Designing a nanobody against acyl-CoA-binding protein

The site on acyl-CoA-binding protein posed a problem of mixed chemistry. Its helices and loops put leucines and aromatic rings beside lysines and acidic residues, so a binder had to cover greasy surface without stranding charges away from water.

The target sequence was: MELKEAFEKAASDSKTLPAKPDNETLLKLYSLYKQGSIGDINIDPPANAFDFVAKAKFSAWEALKGKSTEEAMTEYIALVNELKG

The starting nanobody, 125 residues long, was: EVQLVESGGGVVQPGRSLRLSCAASGFTLSDYEMHWVRQAPGKGLEWIGNIKEDGSTNYNPSLKSLVTISRDDSTNTLYLQMNSLRAEDTAIYYCARVDFAPLLKGDSDEPDQYWGKGTLVTVSS

Folding the sequences together gives this model.
Amino acid sequence: MELKEAFEKAASDSKTLPAKPDNETLLKLYSLYKQGSIGDINIDPPANAFDFVAKAKFSAWEALKGKSTEEAMTEYIALVNELKG
Amino acid sequence: EVQLVESGGGVVQPGRSLRLSCAASGFTLSDYEMHWVRQAPGKGLEWIGNIKEDGSTNYNPSLKSLVTISRDDSTNTLYLQMNSLRAEDTAIYYCARVDFAPLLKGDSDEPDQYWGKGTLVTVSS
């Protein structure tokens, strides 16, 4: 299975995990998915003062800047597989 | 339906303590990470702290010695204890439920955060 196909399968599997991951783990999954699918962060910081969740998402993706899409995909797959048990 | 209702705000003298409540309905508090956030007049949101599903807490370092977050699972109520109140603690205080699981679903329209309406605390001599 090619890396891209494994990555998309992991994304599908992440929707049916046996237990709900905590928010820290969910944010890591989010940021690795964005870095793997898009690459380095390409959006402006969120402007909405009441949406600190959007700010956390932005910061988590920004922290992965410079990580290759291949490395992010590999880490994402590994994390999803670990959560599957 | 998910609802969060803060209470316990009001006018209080500097140096005093105050406990705020956040009554939750439509969900079980211990299944979600809950946060306290405040907004002083003319300022942005300031994060106070959280309590995770397992009961562990984290606090804004600038407030750590002044605040305590707890919850009572039998009444489904979240609390914020504030001590040694100062004029700069005047703010609207909000509780929020934060759940990043909807980020993974892609096609869900379920909100990733729910906020209460807030309760005003005024610290004035």

Both the structures and the effects of the mutations were predicted by computation, not measured. Numbering runs sequentially along each chain, without an antibody scheme. Each candidate was made from the parent sequence, meaning the best nanobody up to that point.

The first candidate was D99E/K105E, in CDR3. D99 formed a salt bridge with target K20, while K105 only grazed target K15. The candidate scored below the parent and could not be placed confidently on the target. Glutamate keeps aspartate's charge but reaches farther, so the bridge may have depended on length, although the charge reversal at 105 could also have been responsible.

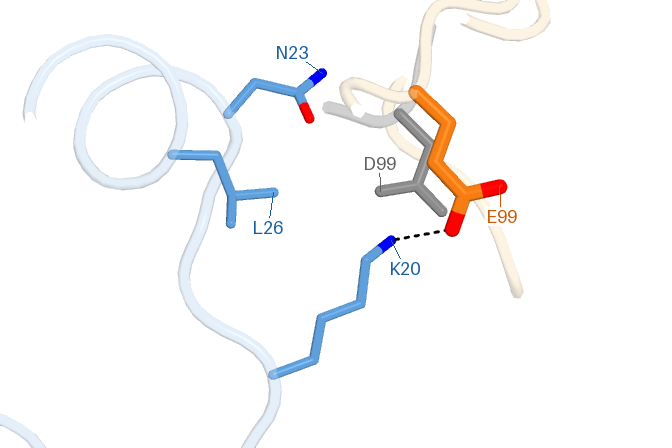
D99E is shown with target K20, N23 and L26, with the old side chain gray, the new one orange and target residues blue. The close-ups each come from a single predicted structure, whose polar contacts are dashed; only those that persist from model to model count as bonds in the text.

L103N/L104A replaced neighboring CDR3 leucines, of which L103 lay against target Y30 and K57, and L104 against target L26 and L29. Computed binding went down, and no reliable complex emerged. A polar amide and a methyl group probably could not cover the nonpolar surface that the leucines had buried.

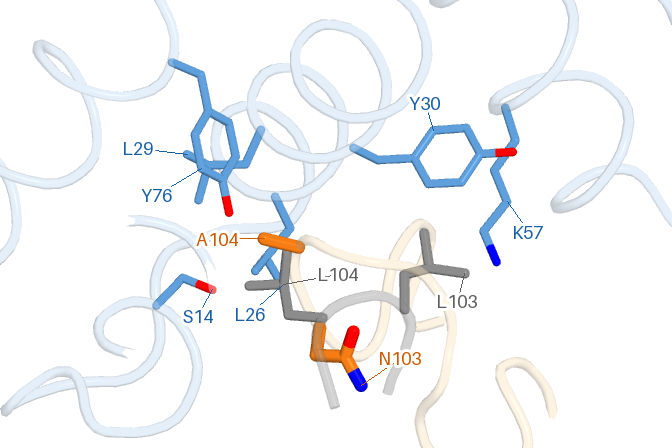
L103N/L104A is shown with target S14, L26, L29, Y30, K57 and Y76.

Next came F100L/A101L, also in CDR3. F100 made a backbone hydrogen bond to target N23 and nestled among N23, L26, L27, V53 and A56, whereas A101 hardly reached target K20 and L26. This candidate was predicted to bind better and became the parent sequence. L100 kept all of those contacts except A56, L101 now rested on K20 and L26, and nanobody K52 gained a salt bridge to target D22. The longer side chain at 101 plausibly filled space that alanine had left open, but neither mutation was tested alone.

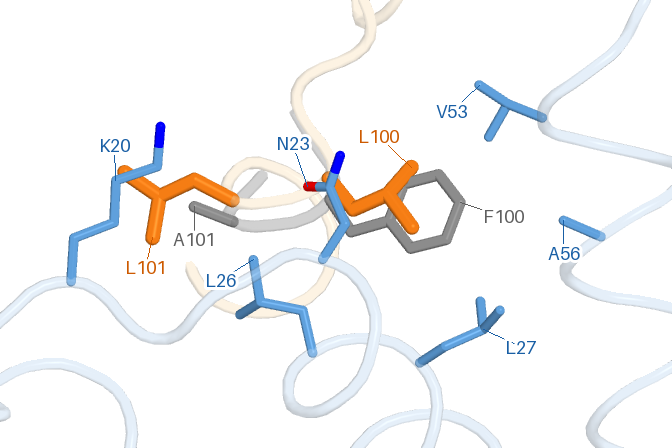
F100L/A101L appears with target K20, N23, L26, L27, V53 and A56.

L100Y/D112S changed the new leucine, seated among target N23, L26, L27 and V53, and a CDR3 aspartate touching V53. The result was a poorer predicted binder. Y100 reached target A56 but lost the backbone hydrogen bond to N23, and nanobody E33 also let go of N23, while S112 stayed against V53. The bulkier phenol may have pushed the loop out of register.

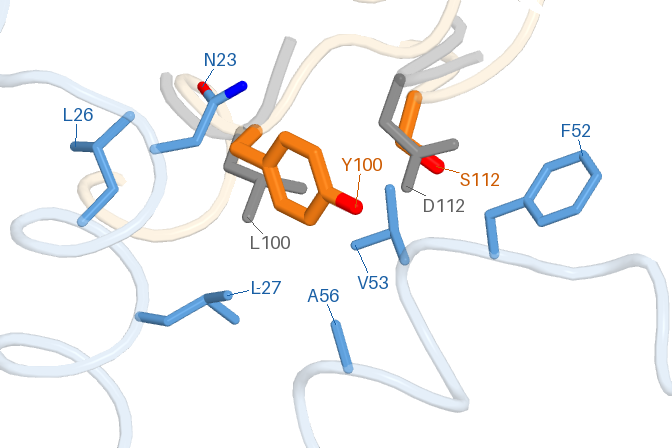
L100Y/D112S appears with target N23, L26, L27, F52, V53 and A56.

At the start of CDR3, V98L/D99W altered a valine that made a backbone hydrogen bond to target N23 and the aspartate paired with target K20. Computed binding fell sharply, leaving no trustworthy pose. Removing the charge while adding bulk at both positions likely disrupted a close polar fit.

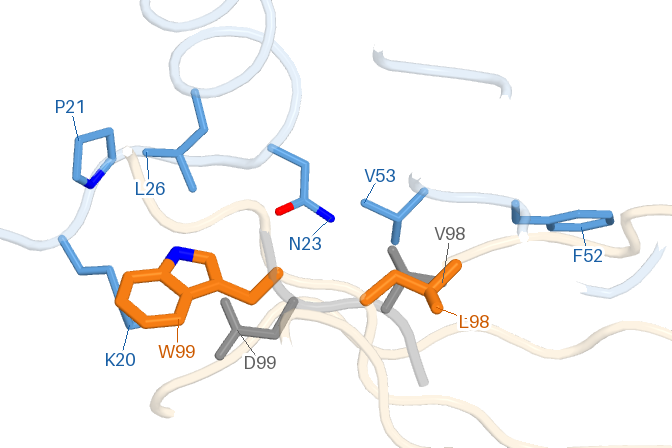
V98L/D99W is drawn with target K20, P21, N23, L26, F52 and V53.

D99Y/D112W put aromatic rings in place of the aspartates that met target K20 and V53, respectively. It scored far below the parent, and its placement was uncertain. Tyrosine cannot form the salt bridge, and tryptophan may have crowded V53.

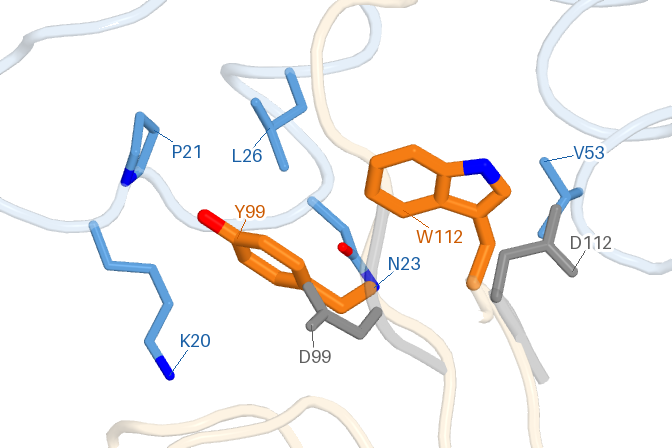
D99Y/D112W is drawn with target K20, P21, N23, L26 and V53.

E33T/K52R involved the other loops. E33 in CDR1 touched and hydrogen-bonded to target N23, and K52 in CDR2 bridged to target D22 and E24. The candidate was predicted to bind much worse, with no dependable structure. Threonine was perhaps too short to reach N23, and arginine, though still positive, presents its charge with a different geometry.

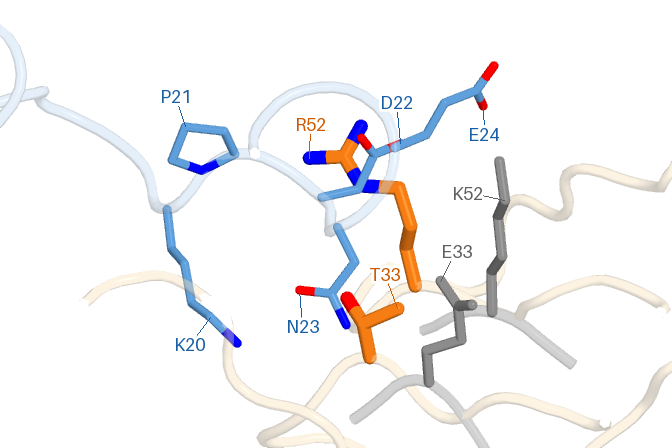
E33T/K52R is shown with target K20, P21, D22, N23 and E24.

Back in CDR3, P102G/D112S replaced a proline with no lasting target contact and the aspartate beside target V53. Computed binding went up, and both mutations were carried forward. S112 still touched V53, nanobody L104 reached target S14, and framework L45 and Y94 met target A49 and F50, respectively, although nanobody Q113 lost its hydrogen bond to target D51. Glycine may have let the loop settle differently, but the mutated residues' own contacts did not explain the gain.

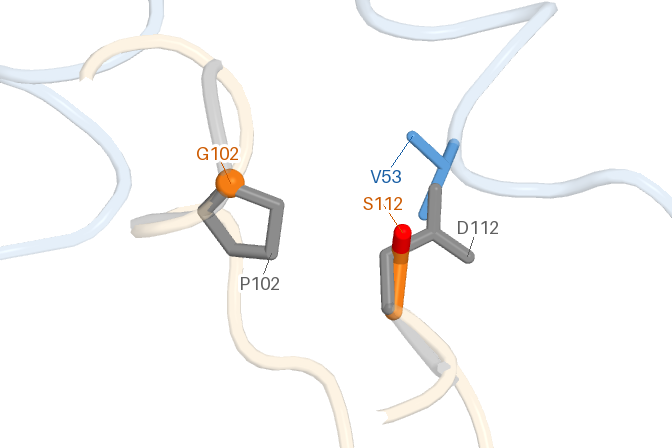
P102G/D112S is shown with target V53.

L100Y/G106P again exchanged the leucine among target N23, L26, L27 and V53, this time along with a CDR3 glycine that had no steady partner. It was a much poorer predicted binder. P106 touched target Y33, but Y100 lost target L26, and the hydrogen bonds from nanobody positions 100 and 33 to N23 vanished again. That repetition suggested tyrosine disturbed this region, with proline possibly adding backbone strain.

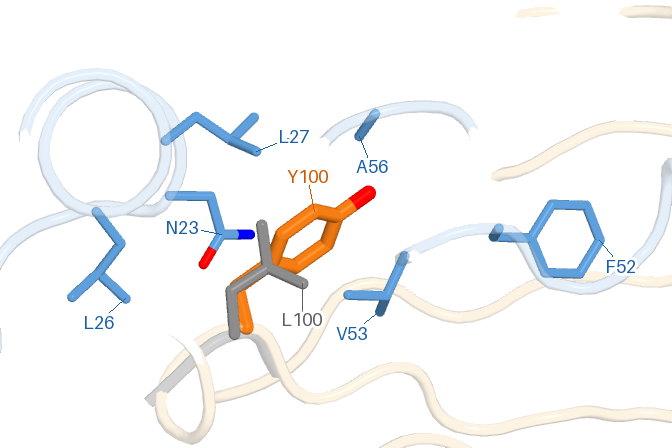
L100Y appears with target N23, L26, L27, F52, V53 and A56.

K52T/L104F changed the lysine paired with target D22 and E24 and the leucine lying against target S14, P21, L26 and L29. The candidate scored far below the parent and found no convincing orientation. Threonine could not keep the salt bridges, and a rigid ring may have fitted the leucine's niche badly.

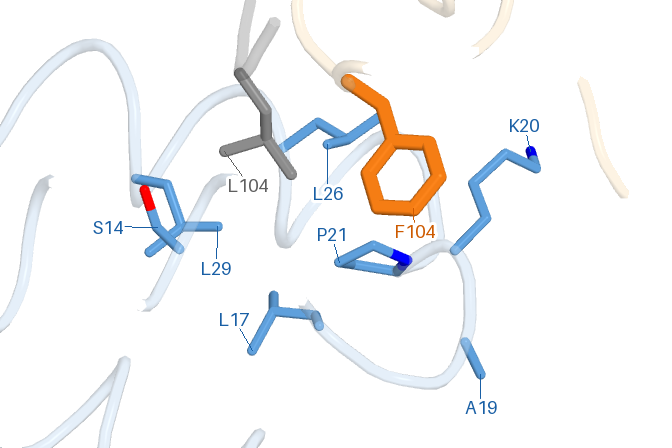
L104F appears with target S14, L17, A19, K20, P21, L26 and L29.

In L101P/P111D, the outgoing CDR3 leucine rested on target K20, while the outgoing proline made no consistent contact. Computed binding dropped steeply. D111 touched target V53 and formed a salt bridge with K57, but P101 only brushed target K20 and L26, and nanobody E33 lost N23. The new bridge apparently could not offset the lost packing and a more constrained backbone at 101.

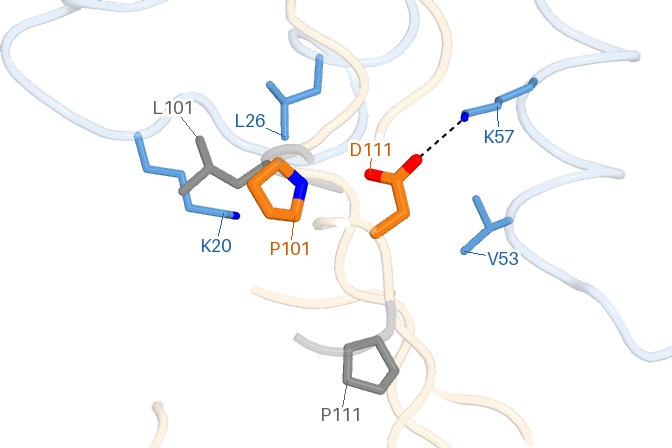
L101P/P111D is drawn with target K20, L26, V53 and K57.

D31I/L103W altered a CDR1 aspartate that skimmed target K20 and the leucine set among target L26, L27, Y30 and K57. It was predicted to bind far worse. I31 made a backbone hydrogen bond to K20, but W103 traded target L26 and L27 for L29 and Y33, and nanobody K52 lost its bridge to target D22. The indole was probably too large for the leucine's seat and shifted the surrounding interface.

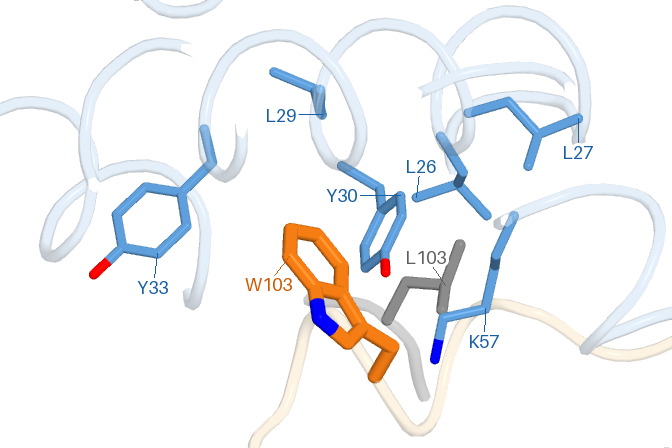
L103W is drawn with target L26, L27, L29, Y30, Y33 and K57.

L100T/L103V shortened both leucines that shared target L26 and L27, with L100 also touching target N23 and V53, and L103 target Y30 and K57. This gave a far poorer predicted binder with no well-defined pose. The beta-branched replacements likely lacked the reach to cover the patch, and threonine added polarity.

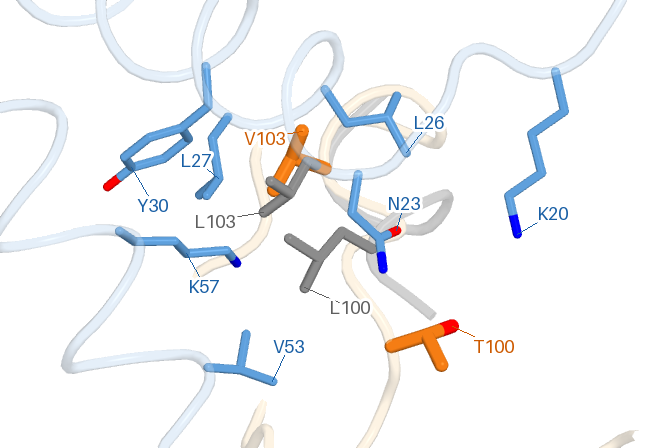
L100T/L103V is shown with target K20, N23, L26, L27, Y30, V53 and K57.

K105Y/P111D replaced the lysine that grazed target K15 and the proline with no regular partner. It scored above the parent sequence and took its place. Y105 lay along K15 and hydrogen-bonded to its backbone. D111 made no steady contact, but nanobody D109 now touched target V53 and bridged to K57, and nanobody Q113 regained its hydrogen bond to target D51 while losing those to the backbone of F50 and V53. A ring plausibly suited the lysine's hydrocarbon stem better than another positive charge did, though D111 may have helped by rearranging the loop.

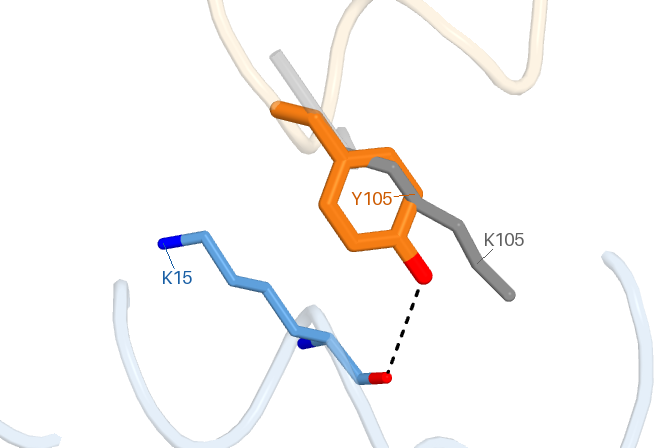
K105Y is shown with target K15.

L101F/L103D changed the leucine on target K20 and L26 and the one on target L27, Y30 and K57. Computed binding went down by a wide margin. F101 added target P21, while D103 bridged to K57 and touched V53 but left L27 and Y30, and nanobody D109 lost its own bridge to K57. The candidate seemed to have given up hydrophobic burial merely to swap one salt bridge for another.

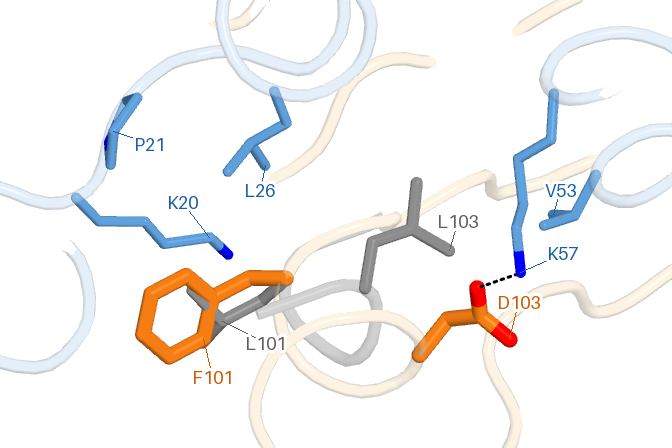
L101F/L103D appears with target K20, P21, L26, V53 and K57, with the parent laid onto the new pose.

Y32S/L101R altered a CDR1 tyrosine without a stable target contact and the leucine covering target K20 and L26. It scored far below the parent. S32 just reached target N23, R101 brought its positive charge close to K20, and nanobody K52 lost its bridges to target D22 and E24. Repulsion at K20 was a likely contributor.

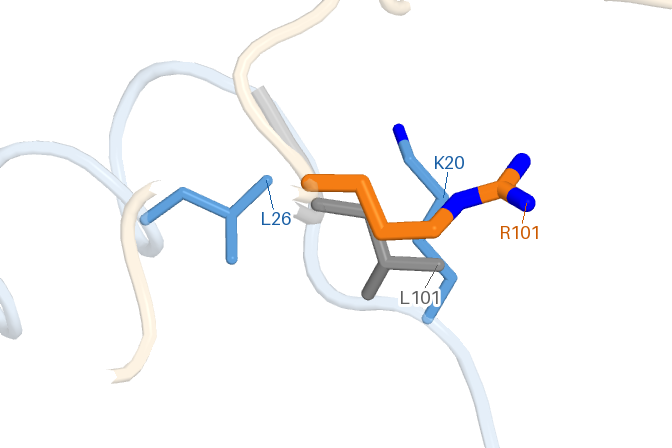
L101R appears with target K20 and L26.

D107Y/S112R replaced a CDR3 aspartate that bridged to target K34 and K57 and made a backbone hydrogen bond to K57, together with the serine on target V53. The candidate was predicted to bind much worse and could not be positioned reliably. Removing an acid and adding a base near these lysines probably spoiled the charge match.

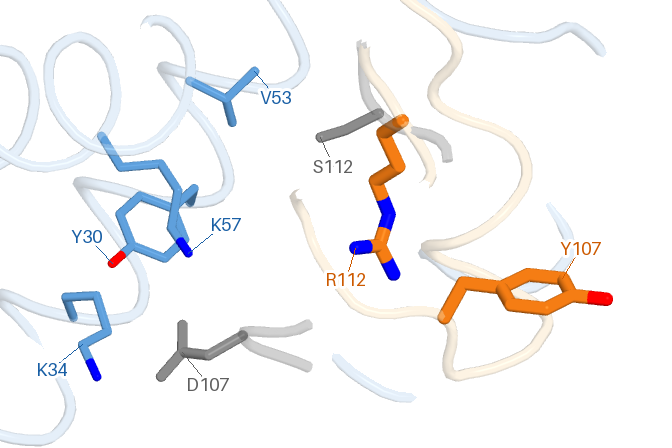
D107Y/S112R is laid onto the parent's pose beside target Y30, K34, V53 and K57.

The best design overall carried F100L/A101L/P102G/K105Y/P111D/D112S. It scored far above the starting nanobody, and its interface was predicted with confidence.

Its sequence was: EVQLVESGGGVVQPGRSLRLSCAASGFTLSDYEMHWVRQAPGKGLEWIGNIKEDGSTNYNPSLKSLVTISRDDSTNTLYLQMNSLRAEDTAIYYCARVDLLGLLYGDSDEDSQYWGKGTLVTVSS

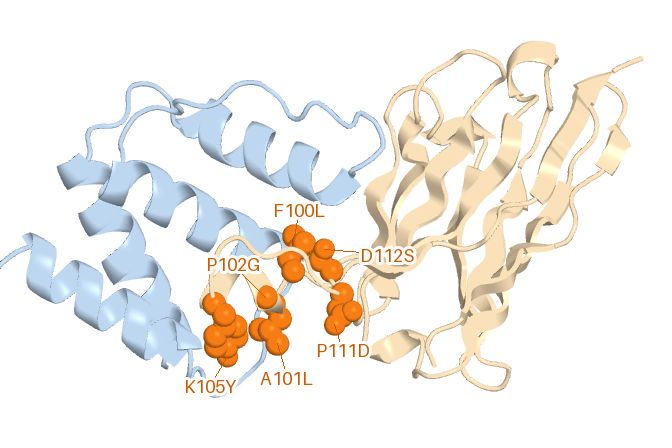
The whole final complex is shown with the target pale blue, the nanobody pale orange and side chains that differ from the start as orange spheres.

For this target, the predictions favored a core of CDR3 leucines at 100, 101, 103 and 104, spread over target L26, L27, Y30 and their neighbors. Around it they favored matched polar partners: nanobody D99 for target K20, K52 for D22 and E24, D107 for K34 and K57, and D109 for K57, with target N23 held by nanobody E33 and backbone hydrogen bonds from 98 and 100. Tyrosine at 105 against target K15, glycine at 102, aspartate at 111 and serine at 112 belonged to favored pairs, so their separate worth remained uncertain. Framework residues including L45, W47 and W115 covered target F50 and F52 but were never varied. The predictions disfavored candidates that made the core polar or shorter, forced tyrosine into 100 or large rings into 103 or 104, disturbed the salt bridges at 52, 99 or 107, or put arginine near the target's lysines.